Interviewer: The target is a DUF1858 domain-containing protein from Bacteroidota, possibly just one domain of it: MSHKLLMITPKTRVGELLEAYPALEQVLIDISPVFAKLKNPVLRRTVAKVATLQQAAIIGNMPVENLVNHLRLAVGQDQMSESAGDEDYLSANPPEWFHNEAILPHFDATVMINRGENPMNEILSHAKRLSGDQIFELVTPFVPAPIIGILKEKGFQVWSLQALGQVKTYIRKCQE

The binder is a 112-residue nanobody, which starts out as: EVQLVESGGGLVQAGGSLRLSCVASGITFRMDLAAWYRQPPGNERDWVATIIGGATFYADSVKGRFTVSRDNAKNTLYLQMNSLEPEDTATYYCWDDDGDIWGQGTLVTVSS

Predicted starting complex, target first:
């Protein structure tokens, strides 16, 4: 079972989603009874392999952003429940490496996420281009835990805070 | 009795187009998921396309070339097949989830 790093977007495939987050099958059924058809193995090996969350939202007769946000919250709630005290993603106190004047690249992924696009490659591209003390400011509508995990694994320093209904995440290359 | 009857198959040259129809009696497609499958000569039955409500889904081999649609007033499922290739040669079957039933099939032969 992969806990990891699937960013849920309108383009995420249902089969992919359920492989990464098996508990979301019941969440989908709770959202709309039409998703109970996912228990049909014929659909699981055909439609679910190709269907995106955008298409699932059409089937469920709802806006795709509502579906995606519900699924993201459920994944975040499961992660918080398993990890009790995961608020260390968010801190009001900036780390010693943070300098406001060093913020150079800025990327607001909120619009891209709301259009159903996956911001992961764009975010990683910005992070790869960092040099020296440059700090990348990323704006998202929620804590981007999968992205934070990838960046920390790649050796970046990361700090996130809540601001005005958004999350700002600051990213710098590790100096050591 | 619930029946599905496919029609519209035939011989067509590569690059050509055909439109298949599947007429249902005793059921309504409006409430169900419906699909097209095909069985190439000597091979297993393969999924082609599915329609659920207003959403359509396609196997990778036919995406962009085939279009599934439904006319609920006529109780008919359609498969528009464009840019046909010899590999599309198969008996095409209509399937309905609610009755878990199949039609008898319509043969499509694509010549090079």
């Amino acid at each position: 079972m992969s806990h990891k790093l699937l960013m849920i977007t309108p383009k995420t495939r249902v089969g992919e989603l359920l492989e990464a987050y098996p508990a979301l099958e019941q969440v989908l059924i709770d959202i709309s009874p039409v998703f109970a058809k996912l228990k049909n193995p014929v659909l699981r090996r055909t439609v679910a392999k190709v269907a995106t969350l955008q298409q699932a939202a059409i089937i469920g007769n709802m806006p795709v952003e509502n579906l995606v946000n519900h699924l993201r919250l459920a994944v975040g709630q499961d992660q918080m429940s398993e990890s009790a005290g995961d608020e260390d993603y968010l801190s009001a106190n900036p780390p010693e490496w943070f300098h406001n004047e060093a913020i150079l690249p800025h990327f607001d992924a909120t619009v891209m996420i709301n259009r159903g696009e996956n911001p992961m490659n764009e975010i990683l591209s910005h992070a790869k281009r960092l040099s020296g003390d440059q700090i990348f400011e990323l704006v998202t509508p929620f804590v981007p835990a999968p992205i934070i995990g990838i960046l920390k694994e790649k050796g970046f320093q990361v700090w996130s805070l809540q601001a005005l209904g958004q999350v700002k995440t600051y990213i710098r290359k590790c100096q050591e | 009795e619930v029946q599905l009857v496919e029609s519209g198959g035939g011989l067509v040259q590569a690059g050509g187009s055909l439109r298949l129809s599947c007429v249902a009696s005793g059921i309504t497609f409006r409430m169900d998921l419906a699909a097209w499958y095909r069985q190439p000569p000597g091979n297993e039955r393969d999924w082609v396309a599915t329609i659920i409500g207003g959403a359509t889904f396609y196997a990778d081999s036919v995406k962009g070339r085939f279009t599934v649609s439904r006319d609920n007033a006529k109780n008919t499922l359609y498969l528009q097949m464009n840019s046909l290739e010899p590999e599309d040669t198969a008996t095409y079957y209509c399937w309905d989830d609610d009755g878990d039933i199949w039609g008898q099939g319509t043969l499509v032969t694509v010549s090079s």

Where do the two meet?

Designer: On the target, mostly along helices. V34, V42, L43, V47, V50, I58 and I59 give a greasy surface, with K37, T46 and Q55 among them and N40 and A51 in loops. On the binder, numbered straight along the chain, CDR2 does much of the work. F57 lies against the target's V47, V50, A51, Q55 and I59; I52 meets V47 and I59; T50 meets V47; A55 meets I59; and the backbone of T56 hydrogen-bonds to Q55. In CDR1, L33 touches K37 and L43. In CDR3, D97 forms a salt bridge with K37 and a hydrogen bond to N40. Framework W47 rests on T46 and V50, while framework K63 sits near the target's R13, a like charge.

Interviewer: How solid is all this?

Designer: Every structure here, and every gain, loss or tie, is a computed estimate, not a measurement. Whether any of these designs really binds is unknown.

Interviewer: Tell me plainly whether T to D at position 56 together with F to D at position 57 helps or harms the binder's binding.

Designer: Harms, and by a large margin in the predictions. The starting design remains the incumbent. F57 covers five target residues, and T56 beside it holds Q55 through its backbone. The variant has no dependable modelled placement, so its new contacts are unknown. A likely reason is that two negative charges suit a greasy patch poorly, though the pair can't be split into separate effects.

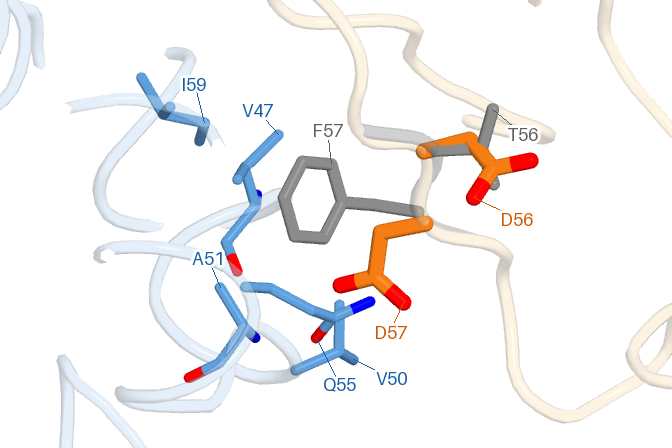
T to D at position 56 and F to D at position 57, laid onto the earlier design's pose, near the target's V47, V50, A51, Q55 and I59 (old side chains gray, new ones orange, target residues blue). These views use one predicted model apiece and draw its polar contacts as dashes; some don't hold up in repeat predictions, and the text doesn't count them.

Interviewer: Identify the impact of G to R at position 53 on the binding strength of this binder.

Designer: Predicted binding strength increases, so this mutation is carried forward. Glycine, in CDR2, has no side chain to offer and no steady contact with the target. In the model, arginine lies against V34 and its side chain hydrogen-bonds to the backbone of I59. The gain plausibly comes from a long, polar side chain reaching a surface that was going unused.

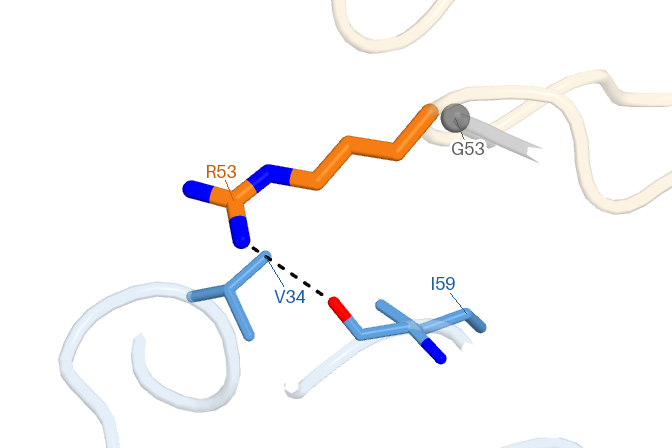
G to R at position 53, beside the target's V34 and I59.

Interviewer: If we swap in the R to K variant at position 53, does the binder hold onto the target any differently?

Designer: Not really; the prediction is about the same as before, and the incumbent keeps R53. The modelled contacts do thin out: lysine only grazes V34 and I59, and the hydrogen bond is gone. Both side chains are long and positively charged, which may matter more here than the exact contacts.

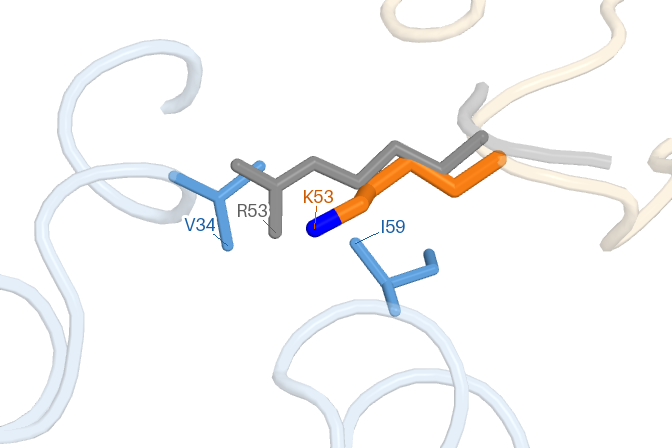
R to K at position 53, beside the target's V34 and I59.

Interviewer: Does F to V at position 57 make this binder stickier to the target?

Designer: No, much less sticky, by prediction. F57 stays. It spans V47, V50, A51, Q55 and I59, and the valine variant has no trustworthy modelled pose to compare. Valine is greasy too, so greasiness alone seems not to be enough; it is probably too small to cover that much surface.

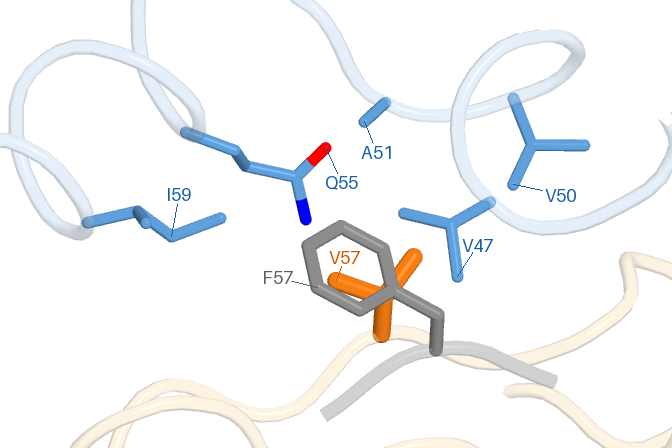
F to V at position 57, near the target's V47, V50, A51, Q55 and I59.

Interviewer: Leucine is larger than valine. Is binding to the target preserved in the F to L variant at position 57?

Designer: No, it's predicted to be reduced, though the loss is plain rather than large. The incumbent is unchanged. Again the new pose is too uncertain to read contacts from. Leucine has more bulk than valine but lacks phenylalanine's flat aromatic ring, which may be what this broad patch rewards.

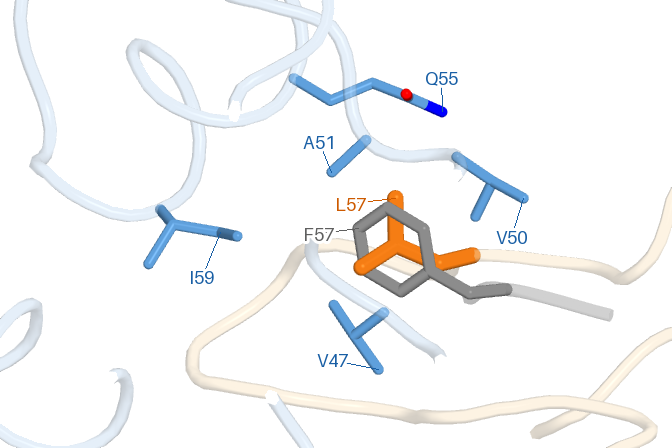
F to L at position 57, near the target's V47, V50, A51, Q55 and I59.

Interviewer: For binding to the target, is the A to D variant at position 55 an upgrade or a downgrade?

Designer: A downgrade, and a large one as modelled, so A55 stays. This CDR2 alanine touches I59 on the target. No reliable pose emerges for the aspartate, but a charged side chain facing a greasy isoleucine is a likely source of the trouble.

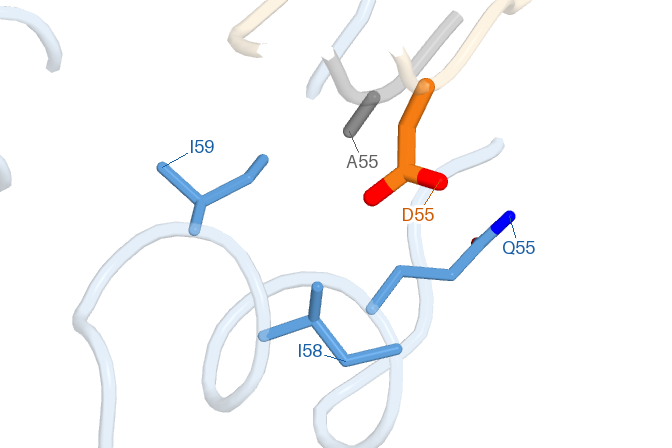
A to D at position 55, near the target's Q55, I58 and I59.

Interviewer: Tell me plainly whether T to S at position 50 helps or harms the binder's binding.

Designer: Neither, really; the two are predicted to be about equal, and the incumbent keeps T50. Threonine rests on V47 at the start of CDR2. Serine lacks its methyl group and only brushes that valine. The lost contact was small, which may be why so little changes.

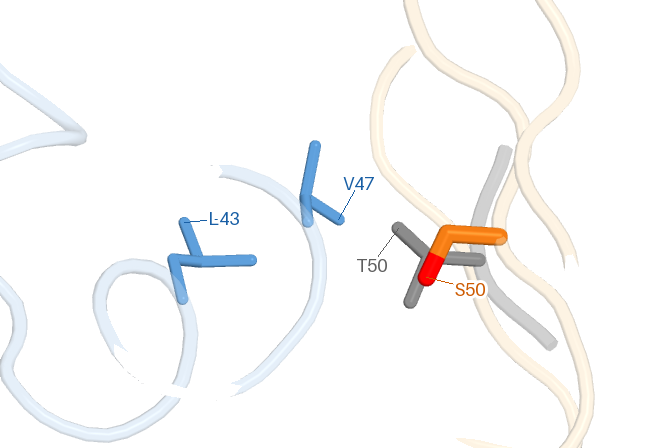
T to S at position 50, near the target's L43 and V47.

Interviewer: Identify the impact of T to W at position 50 plus F to M at position 57 on the binding strength of this binder.

Designer: Predicted binding strength decreases sharply, and neither mutation is kept. T50 has its small contact with V47, and F57 its broad one across five residues. The variant's placement can't be trusted, so the new contacts are unknown. Losing the aromatic ring at 57 probably hurts, as in the other variants there, but the tryptophan's share can't be separated out.

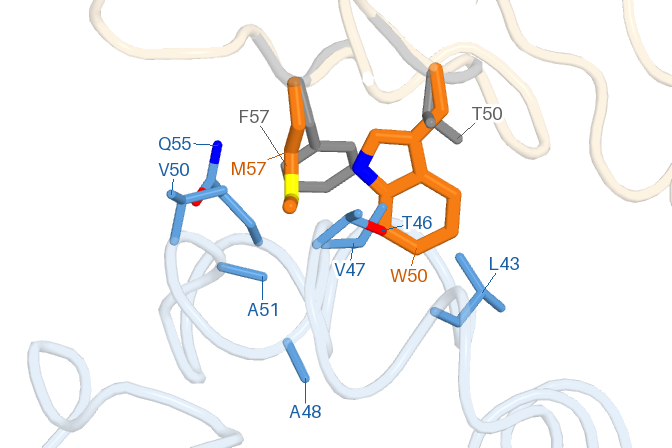
T to W at position 50 and F to M at position 57, laid onto the earlier design's pose, near the target's L43, T46, V47, A48, V50, A51 and Q55.

Interviewer: If we swap in the A to V variant at position 55, does the binder hold onto the target any differently?

Designer: Yes, it is predicted to hold on better, and V55 joins R53 in the incumbent. Alanine reaches only I59; valine touches Q55, I58 and I59. The likely reason is simple: a somewhat larger greasy side chain covers more of a greasy surface.

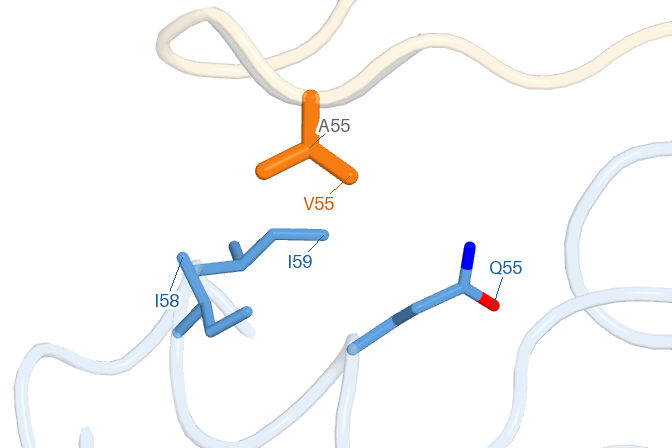
A to V at position 55, near the target's Q55, I58 and I59.

Interviewer: Does A to M at position 34 make this binder stickier to the target?

Designer: Yes, stickier in the predictions, and M34 is carried forward. The contacts don't explain it, though. This CDR1 residue has no steady contact with the target as alanine or as methionine, so any benefit would have to be indirect.

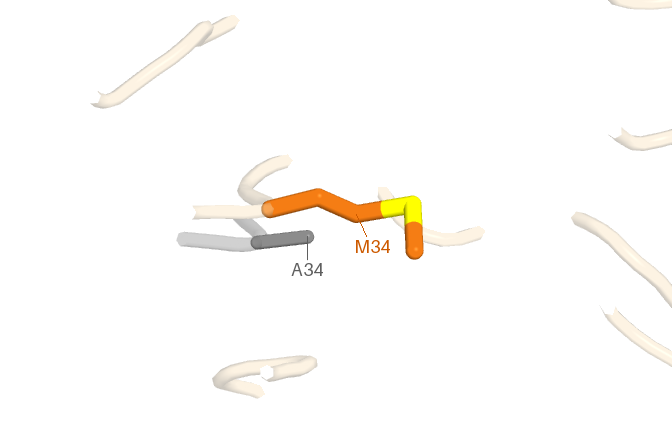
A to M at position 34, with no target residue close enough to be drawn.

Interviewer: Is binding to the target preserved in the variant with I to V at position 52 and T to S at position 56?

Designer: Yes, essentially preserved, as far as the modelling can tell. The incumbent keeps I52 and T56. Valine still meets I59, just as isoleucine does, while residue 56 loses an already faint touch on Q55. Both swaps are close in character, which fits so small an effect.

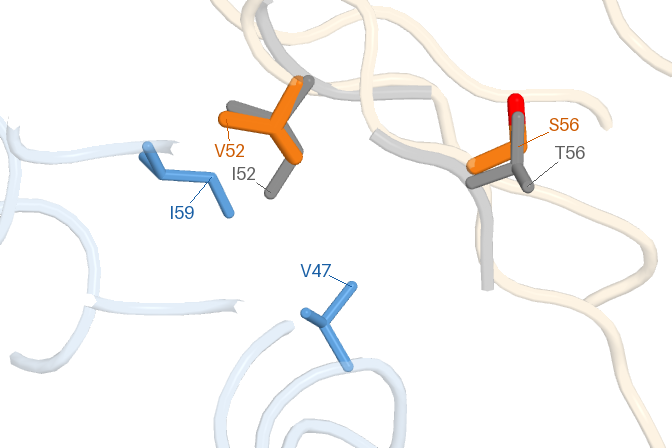
I to V at position 52 and T to S at position 56, near the target's V47 and I59.

Interviewer: For binding to the target, is the L to I variant at position 33 an upgrade or a downgrade?

Designer: Neither; a sideways move by prediction, so L33 stays. Either side chain lies against K37 and L43, and I52 picks up a contact with V47 in the new model. Leucine and isoleucine are equally greasy and the same size, so a tie is unsurprising.

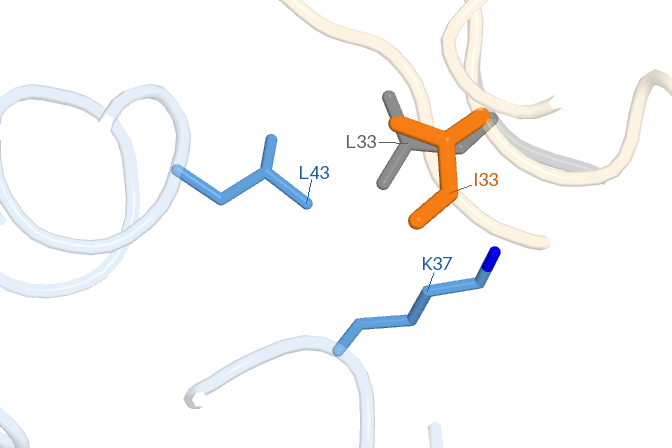
L to I at position 33, near the target's K37 and L43.

Interviewer: Tell me plainly whether V to F at position 55 together with D to Q at position 98 helps or harms the binder's binding.

Designer: Harms, with a large predicted loss, and the incumbent keeps V55 and D98. Phenylalanine keeps I58 but loses Q55 and I59. In CDR3, D98 gives up its salt bridge with K37, since glutamine has no charge. R53 also leaves V34, while W47 gains V50 and I52 gains V47. Excess bulk and a missing charge are both plausible causes, and nothing here separates them.

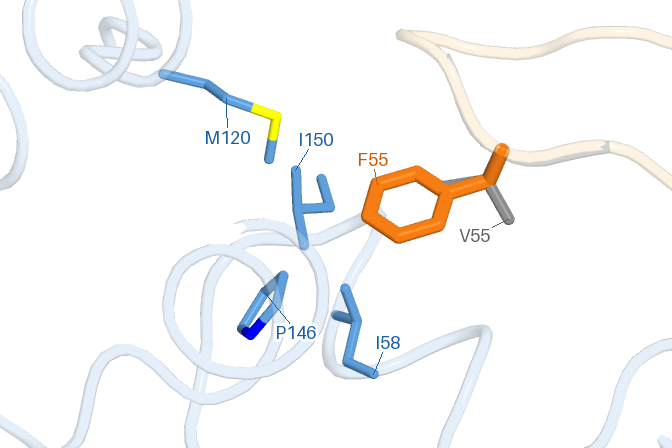
V to F at position 55, with the old binder laid onto the new pose, near the target's I58, M120, P146 and I150.

Interviewer: Identify the impact of I to L at position 52 plus V to L at position 55 on the binding strength of this binder.

Designer: Predicted binding strength decreases plainly, and neither leucine is carried forward. The listed contacts don't show why: residue 52 still meets I59, and residue 55 still meets Q55, I58 and I59. The fault could lie with either leucine or with both.

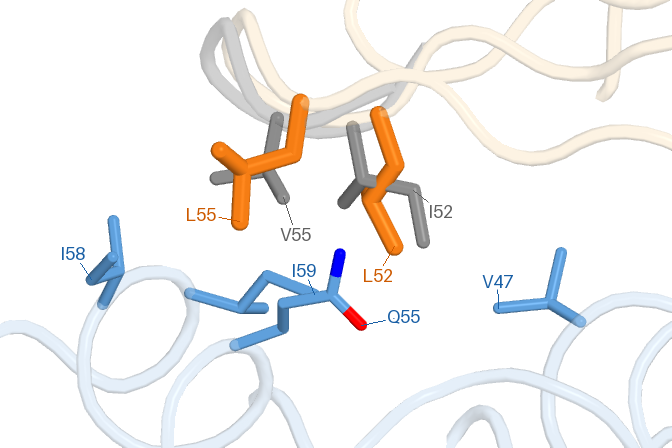
I to L at position 52 and V to L at position 55, near the target's V47, Q55, I58 and I59.

Interviewer: If we swap in the variant with R to S at position 30 and I to H at position 52, does the binder hold onto the target any differently?

Designer: Yes, it is expected to hold on better, and both mutations enter the incumbent. H52 keeps the contact with I59 and adds one with K37, and R53 now reaches I59 with its side chain too. Residue 30, in CDR1, has no steady contact before or after. Histidine is both aromatic and polar, which may suit a spot between an isoleucine and a lysine, but the pair was never split.

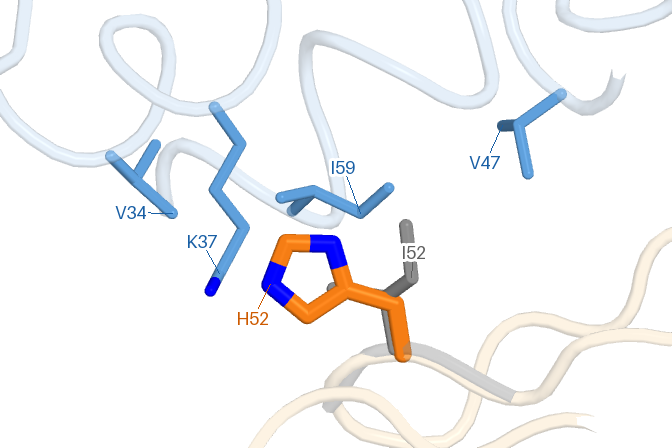
I to H at position 52, near the target's V34, K37, V47 and I59.

Interviewer: So which design comes out on top?

Designer: That last one, predicted to be far better than the start. It carries S30, M34, H52, R53 and V55: EVQLVESGGGLVQAGGSLRLSCVASGITFSMDLMAWYRQPPGNERDWVATIHRGVTFYADSVKGRFTVSRDNAKNTLYLQMNSLEPEDTATYYCWDDDGDIWGQGTLVTVSS

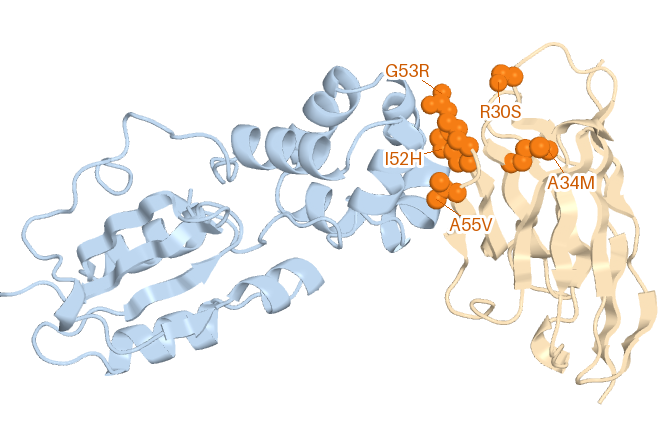
The whole final complex, with the target in pale blue, the binder in pale orange, and the side chains that differ from the start as orange spheres.

Interviewer: What does this target want from a binder?

Designer: The predictions favor a greasy CDR2 with polar groups around it. Position 57 wants phenylalanine: valine and leucine both lose out alone, and aspartate and methionine fare badly in pairs. Position 55 wants a modest greasy side chain. Valine beats alanine, and aspartate is poor; leucine and phenylalanine also look unfavorable, but each came with a second mutation.

Position 53 favors a long, positively charged side chain, arginine or lysine. Position 52 may favor histidine, though its gain came alongside serine at 30. Position 50 accepts threonine or serine, and position 33 leucine or isoleucine, against K37 and L43.

In CDR3, D97 and D98 both pair with the target's K37 in the final model. Keeping those negative charges seems sensible, but D97 was never varied and D98 only together with position 55. W47 and W95 also touch the target, and they too went untested. Methionine at 34 is favored for reasons the contacts don't reveal.

Above all, avoid putting negative charge at 55 or 57, against the greasy patch around I59, and avoid trimming the aromatic ring at 57.